# Substitutions in a minibinder against fructose-bisphosphatase

Target, fructose-bisphosphatase from Ecdysozoa: MLDPSIGEFLLTDRDIKIPKRGKIYSINEGYEYSWDEAIREYVKSKKDPSQGKPYGARYVGSMVADVHRTLKYGGIFMYPATKDAPKGKLRLLYECIPMAYIMEQAGGLASTGSGRILDIVPENIHERSPIFLGSKEDVEDVLSIIKKHKK

Starting binder: GEEEKKLAKRVLKLLDEAEKSLKRMKKKNNKGWISAMIELVEELKKEIKENGSVGDLFSFFSDDDDDDEDEEEFIIELLLLLVLPFQMQEQQQ

The predicted pose of the binder on its target:
């Protein structure tokens, strides 16, 4: 019997596929005033009952834990660029890429906001990236809003 | 001490398994991120072998912007991030 840890739990669930849409959004709302308008619009849309049933909010602050929950239940995990960190905070090579790989194996998406994480060739270990990962439809929704605001 | 050396040996074994899986992935899919990940794993193994411990990995990854993270949680999370995704791939073939 495998000792249950997050990693060994993922190994025993290797056939799991993330739902195409979840009911949970995940972002550190402590940085709300540093978000650009696209992120503010997306998060507001998940809270506003006139936009459909509101999503639950979950944010643990451990990337592995938040991504594991997203894999299991669906939804979206986001760490966007902010005014003070325009390239994002998370490390591209050893944080974003591994989680993007797991998410894509499960049938989800992982994007910088403008391109697929796994199409990037990292140039150094300190390189940062924004990330939006999770259920396909949830990620597509935030990407659509981001694209709308770039013009 | 002895516990640090035992941990370092366990971590080296896990990194070696991840490296083998990444090399197989590279043969199947020539994406640049895979090569970058192999290089990172090789550097980590070198650092652990030279130091005889995992304790210096935090400083290896640190820059001026990373002042408020717990060293132990960082190392544990780093190992989870680097090893488990690619070990899952090997078992699936």
């Amino acid at each position: 019997m495998l000792d249950p840890s997050i990693g060994e739990f993922l190994l025993t669930d290797r056939d799991i596929k993330i739902p195409k849409r979840g009911k949970i959004y995940s972002i550190n709302e402590g940085y709300e005033y540093s978000w650009d308008e696209a992120i503010r619009e997306y998060v507001k849309s998940k809270k506003d009952p006139s936009q459909g049933k509101p999503y639950g909010a979950r944010y643990v602050g451990s990337m592995v834990a938040d991504v594991h929950r997203t894999l299991k239940y669906g939804g979206i995990f986001m760490y966007p660029a902010t005014k003070d960190a325009p390239k994002g905070k998370l490390r591209l090579l050893y944080e974003c890429i591994p989680m993007a790989y797991i998410m894509e194996q499960a049938g989800g998406l992982a994007s910088t906001g403008s391109g697929r994480i796994l199409d990037i060739v990292p140039e150094n270990i300190h390189e940062r990236s924004p990330i939006f990962l999770g259920s396909k439809e949830d990620v597509e929704d935030v990407l659509s809003i981001i694209k709308k605001h770039k013009k | 001490g002895e516990e640090e050396k035992k941990l370092a040996k366990r971590v080296l074994k896990l990194l070696d398994e991840a490296e083998k899986s990444l090399k197989r992935m590279k043969k199947k899919n020539n994406k640049g991120w895979i090569s970058a990940m192999i290089e990172l794993v090789e550097e980590l193994k070198k650092e652990i072998k030279e130091n005889g411990s995992v304790g210096d990995l935090f400083s290896f990854f640190s820059d001026d912007d990373d002042d408020d993270e717990d060293e132990e949680e960082f190392i544990i999370e780093l190992l989870l991030l680097l090893v488990l995704p690619f070990q899952m791939q090997e078992q699936q073939q």

All structures and binding effects described here are computed predictions, and none has been checked by experiment.

## F61L + P85I

Binder F61 rests against target Y94 and I125, and binder P85 against target I102. The predicted effect of replacing both is strongly negative. L61 gains backbone hydrogen bonds but leaves target I125, while I85 moves to target P98 and Y101. Nearby binder leucines lose contacts, suggesting that the branched isoleucine unsettles helix 4.

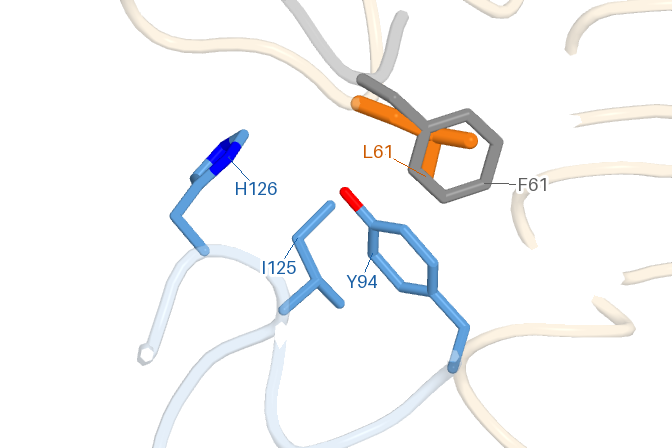
F61L beside target Y94, I125 and H126, with the old side chain gray, the new one orange and target residues blue. These views use one predicted model apiece and draw its polar contacts as dashes; some don't hold up in repeat predictions, and the text doesn't count them.

## E77P + F86K

In binder helix 4, E77 touches target V64 and F86 touches target Y101. This variant is far inferior by the score. The binder shifts, bringing P77 to target Y94 and K86 to target L11. Proline may distort the helix, and lysine cannot reproduce aromatic packing.

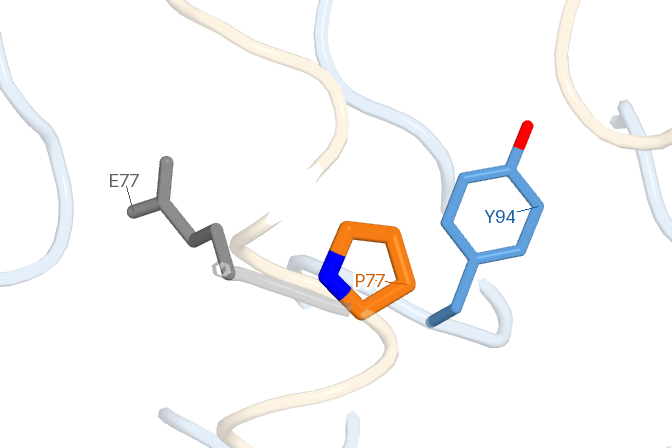
E77P near target Y94, with the old binder superimposed on the new pose.

## L40Y + L81R + F86L + Q89H

Binder L40 contacts target L93, and binder L81 lies among target V64, E95 and M99. Binder F86 and Q89 both meet target Y101. The predicted effect is strongly negative. No reliable binding arrangement emerges, so new contacts cannot be assigned. Burying arginine's charge in a largely nonpolar site is one possible cause.

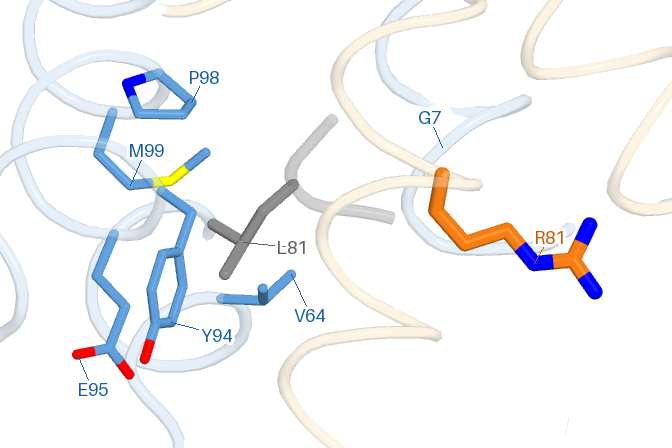
L81R, superimposed on the earlier pose, near target V64, E95 and M99.

## L40Y + L81Y

The same two leucines, facing target L93 and the V64 site, now become tyrosines. By the score, the result is inferior. Y40 adds target Y94 and I125, and Y81 adds target M63 and Y94, but binder L78 loses target Y94. The rings may crowd a surface that leucine already fills.

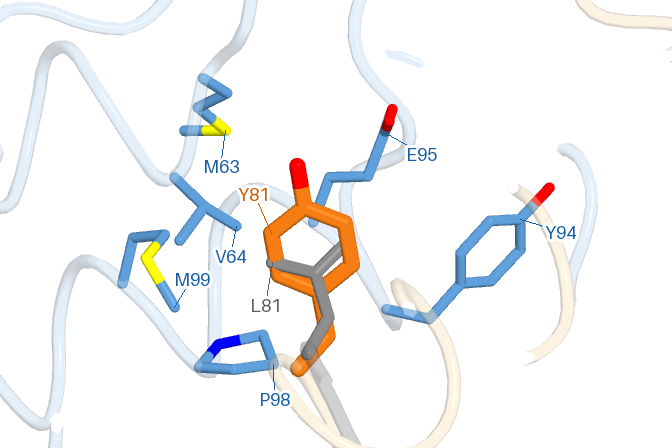
L81Y among target M63, V64, Y94, E95 and M99.

## L80M + Q89Y

Binder L80 has no stable partner, while Q89 hydrogen-bonds to target Y101. The predicted effect is positive, and this variant becomes the best design so far. M80 reaches target V64. Y89 lies against target I102 and Q105 and hydrogen-bonds to the backbone of target I16. Methionine's flexible reach and tyrosine's polar-tipped ring may both contribute.

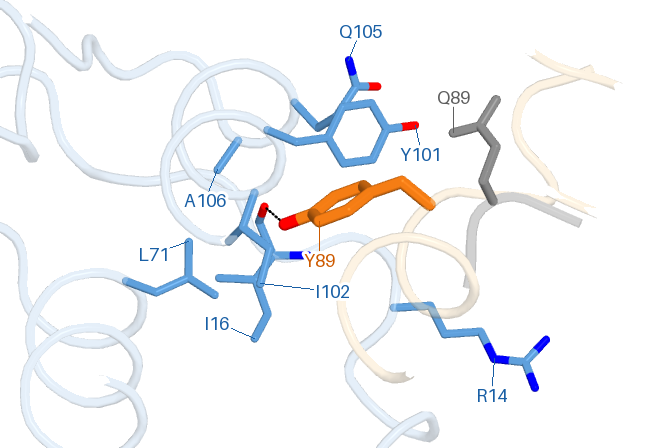
Q89Y near target I16, Y101, I102 and Q105.

## M25F + Q87F

Binder M25 leans on target Y101, and Q87 grazes target L11 and R14. With two phenylalanines, the design is far inferior by the score. F87 meets target L10, but F25 scarcely reaches target Y101, and the binder shifts, losing helix 4 contacts. The rigid rings probably fit the earlier arrangement poorly.

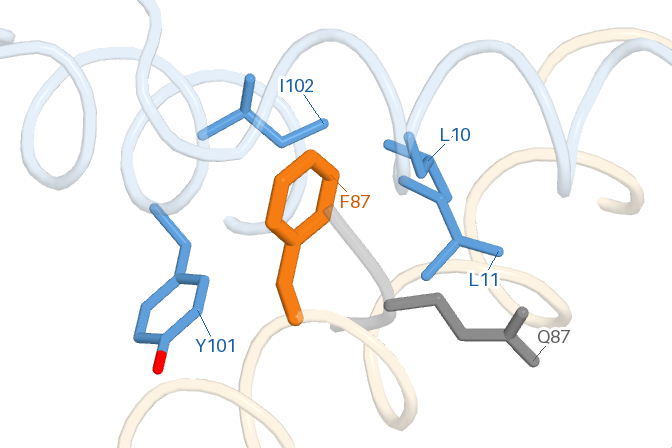
Q87F near target L10, L11, Y101 and I102.

## R10E + Q92N

Binder R10 only brushes target D3 and P4, as binder Q92 does target D15 and Q105. The variant is superior by the score, and both substitutions carry forward. E10 has no stable partner, N92 skims target R14 and D15, and binder Q91 gains a hydrogen bond to the backbone of target L11. These small changes do not clearly explain the gain.

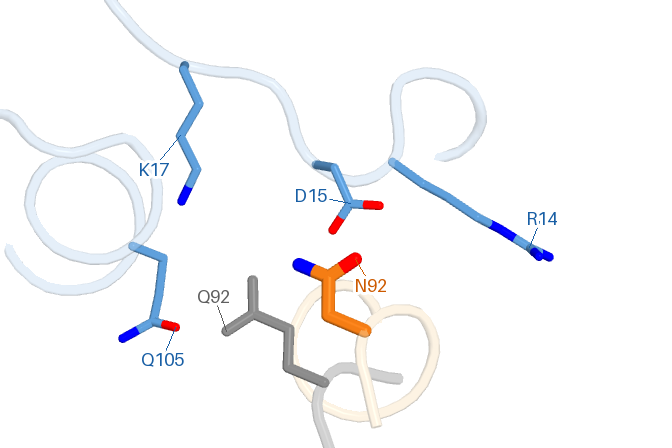
Q92N near target R14, D15, K17 and Q105.

## K26A + A36I + M80L + L82M

Binder A36, M80 and L82 touch target P122, V64 and Y94, respectively, while binder K26 has no lasting contact. Together, the substitutions have a negative predicted effect. I36 adds target L93 and M82 keeps its partner, but L80 turns toward target L2 and I6. Binder E77 loses hydrogen bonds to the target backbone at M63 and V64, which may outweigh the added packing.

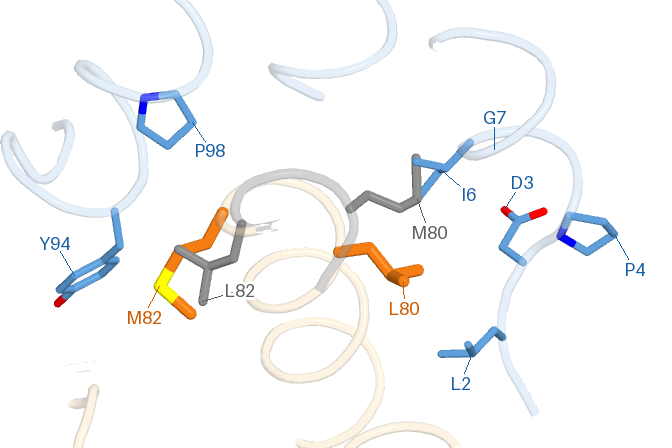
M80L and L82M with target L2, I6, Y94 and P98.

## L7Y + V11A + M37L + L78I

Binder L7 and V11 lack stable partners. Binder M37 contacts target L93 and P98, and L78 contacts target Y94. This combination is superior by the score and becomes the best design so far.

Y7 lies against target M1 and L2 and hydrogen-bonds to their backbone, while A11 grazes target L2. L37 meets target L93 and I97, and I78 spans target Y94 and E95. A new anchor at the start of the target chain plausibly helps, although no substitution is tested alone.

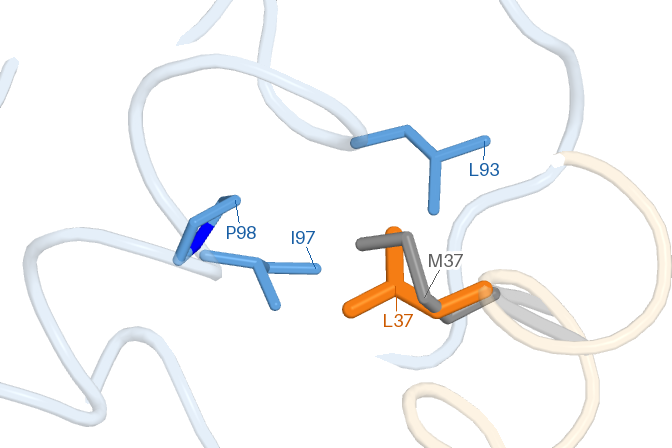
M37L beside target L93, I97 and P98.

## K31A + I34L + P85M + M88F

Binder K31 forms a salt bridge with target D119, close to the like charge of target R116, and binder I34 has no stable contact. Binder P85 nestles among target P98, M99, Y101 and I102, while M88 shares a backbone hydrogen bond with target D15. The predicted effect is negative. F88 reaches target I16, L71, I102 and Q105, but the salt bridge and backbone bond disappear, and M85 misses target M99. The added packing apparently fails to compensate.

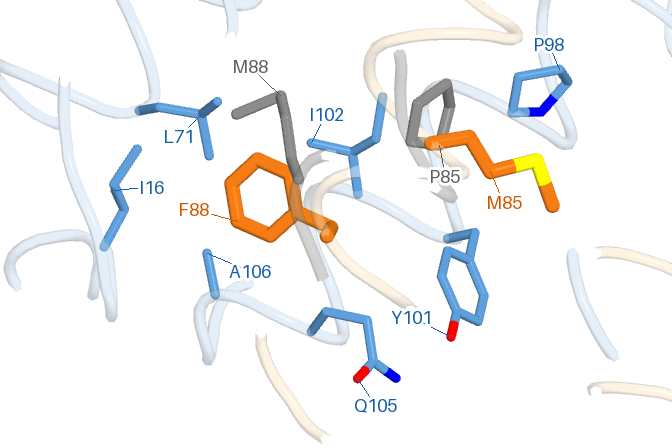
M88F and P85M near target I16, L71, P98, Y101 and I102.

## L40Y + Q87K

Binder L40 now touches target L93 and Y94. Binder Q87 contacts target L10 and makes a backbone hydrogen bond with target R14. The score places this variant far below the best design so far. Y40 adds target I125, but K87 disengages, perhaps repelled by target R14. The larger ring may also displace binder F61, which loses target I125.

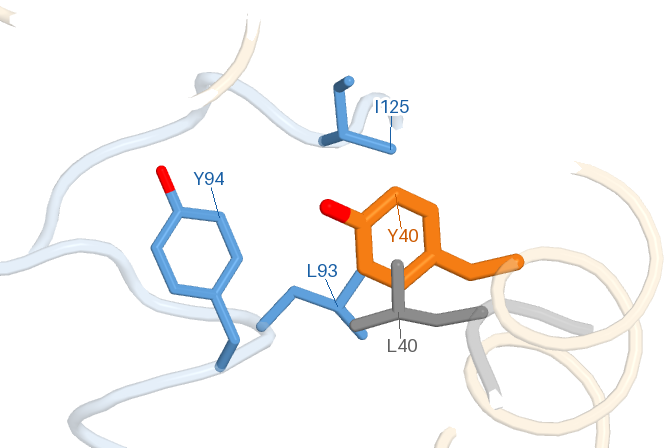
L40Y beside target L93, Y94 and I125.

## F61M + I78V + F86M + M88S

Binder F61 and I78 share target Y94, F86 meets target Y101, and M88 bonds to the backbone of target D15. A strongly negative predicted effect follows. M61 and M86 keep their partners, but V78 loses target E95 and S88 loses the backbone bond. Smaller side chains probably fill the interface less completely.

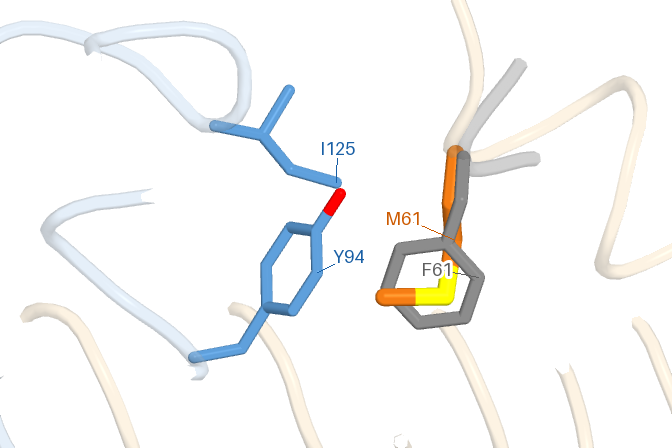
F61M beside target Y94 and I125.

## F61L + F74W

Binder F61 spans target Y94 and I125, whereas F74 just grazes target Y94. The predicted effect is about neutral, and neither substitution is kept. L61 gives up target I125 but makes backbone hydrogen bonds with target Y94 and H126, and W74 settles against target Y94. Leucine seems tolerable here, which casts suspicion on P85I in the first variant, though W74 could be compensating.

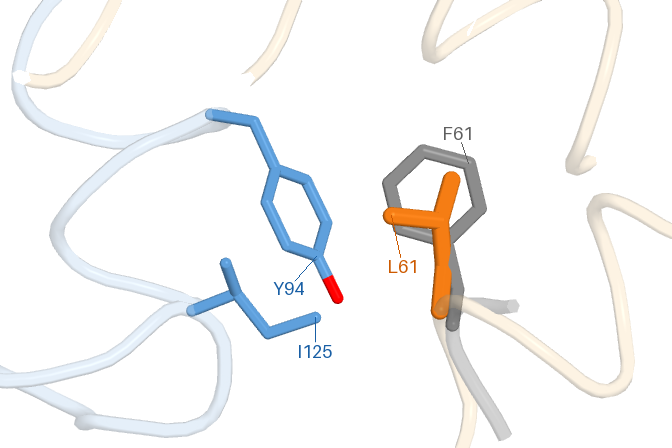
F61L beside target Y94 and I125.

## M80T + M88R

Binder M80 contacts target D3, I6 and V64, and M88 has its backbone bond to target D15. Replacing both methionines gives a design inferior by the score. T80 touches only target L2, and R88 finds no stable partner. Threonine is probably too short, while arginine may be disfavored near target R14.

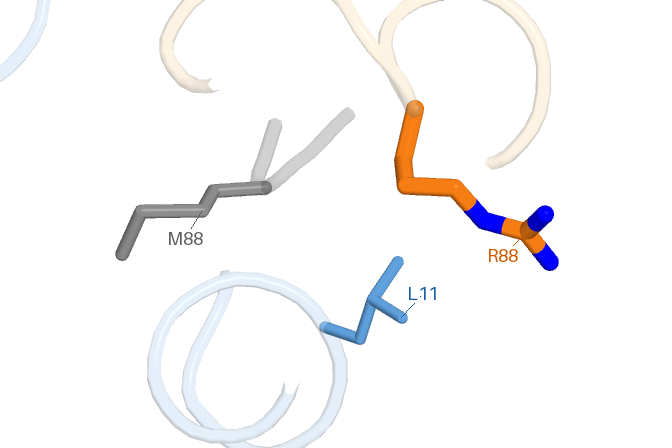
M88R near target L11, with the old binder superimposed on the new pose.

## P85H + Q87I

Binder P85 fits against target P98, M99, Y101 and I102, while Q87 engages target L10 and R14. The predicted effect is large and negative. H85 retains only target Y101, and I87 moves to target L11. As with isoleucine and methionine at position 85, histidine may be too bulky for the space proline occupies.

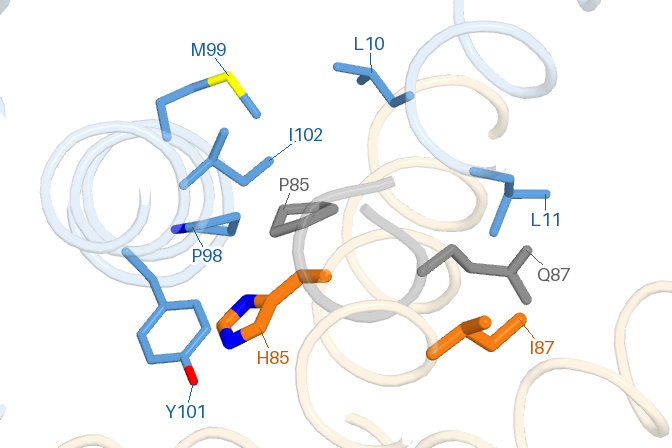
P85H and Q87I near target L10, L11, P98, M99, Y101 and I102.

## L40F + F86D

Binder L40 covers target L93 and Y94, and F86 adjoins target Y101. By the score, this pair is far inferior. F40 adds target I125, but D86 makes no lasting contact. Exchanging an aromatic ring for a short, charged group is a likely cost, though crowding at position 40 may contribute.

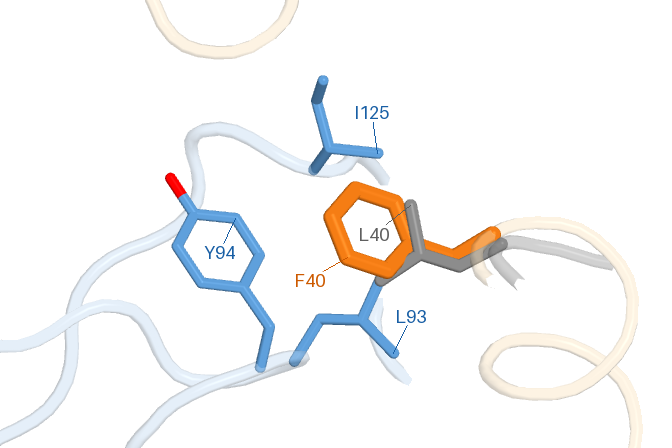
L40F beside target L93, Y94 and I125.

## E10G + A36E + D64N + M80R

Binder E10 now touches target L2, A36 meets target P122, and M80 spans target D3, I6 and V64. Binder D64 has no stable partner. The predicted effect is negative. G10 loses its contact, N64 gains none, and E36 and R80 only skim the target. Charged groups probably suit these mostly nonpolar patches poorly, and glycine may loosen helix 1.

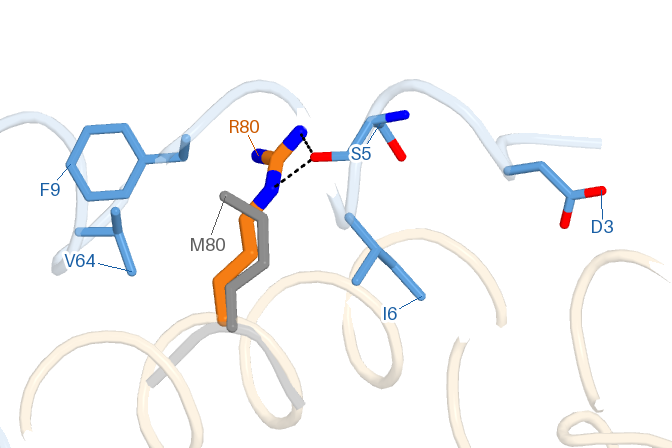
M80R near target D3, I6, F9 and V64.

## The resulting design

The best design overall carries L7Y + R10E + V11A + M37L + L78I + L80M + Q89Y + Q92N. It is far superior to the start by the score, and its interface is predicted with confidence.

Final binder: GEEEKKYAKEALKLLDEAEKSLKRMKKKNNKGWISALIELVEELKKEIKENGSVGDLFSFFSDDDDDDEDEEEFIIEILMLLVLPFQMYEQNQ

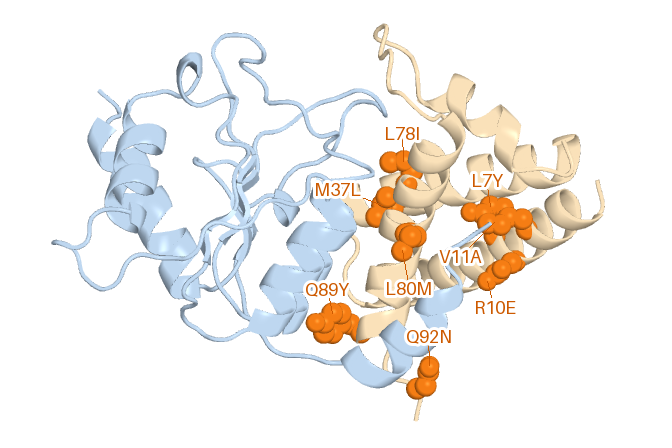
The final complex, with the target pale blue, the binder pale orange and the substituted side chains as orange spheres.

## What the target favors

The predictions favor a largely hydrophobic interface centered on binder helix 4. Aliphatic I78 and L81 and flexible M80 cover the region around target V64, Y94 and M99. Compact P85 and aromatic F86 meet target Y101, while binder W33, L37 and L40 extend the nonpolar surface over target L93 and I97.

Polar contacts surround this core. Binder Y7 and Y89 combine ring packing with hydrogen bonds to the target backbone, binder E77, Q87 and M88 add further hydrogen bonds, and binder K31 and D66 pair with target D119 and R91.

Because the substitutions come in groups, lessons about single positions remain inferences. The predictions argue against charge at binder positions 80, 81 and 86 through 88, aromatic rings at 40, larger residues at 85, and proline at 77. They favor additions that preserve the existing fit, since extra contacts alone often fail to improve predicted binding.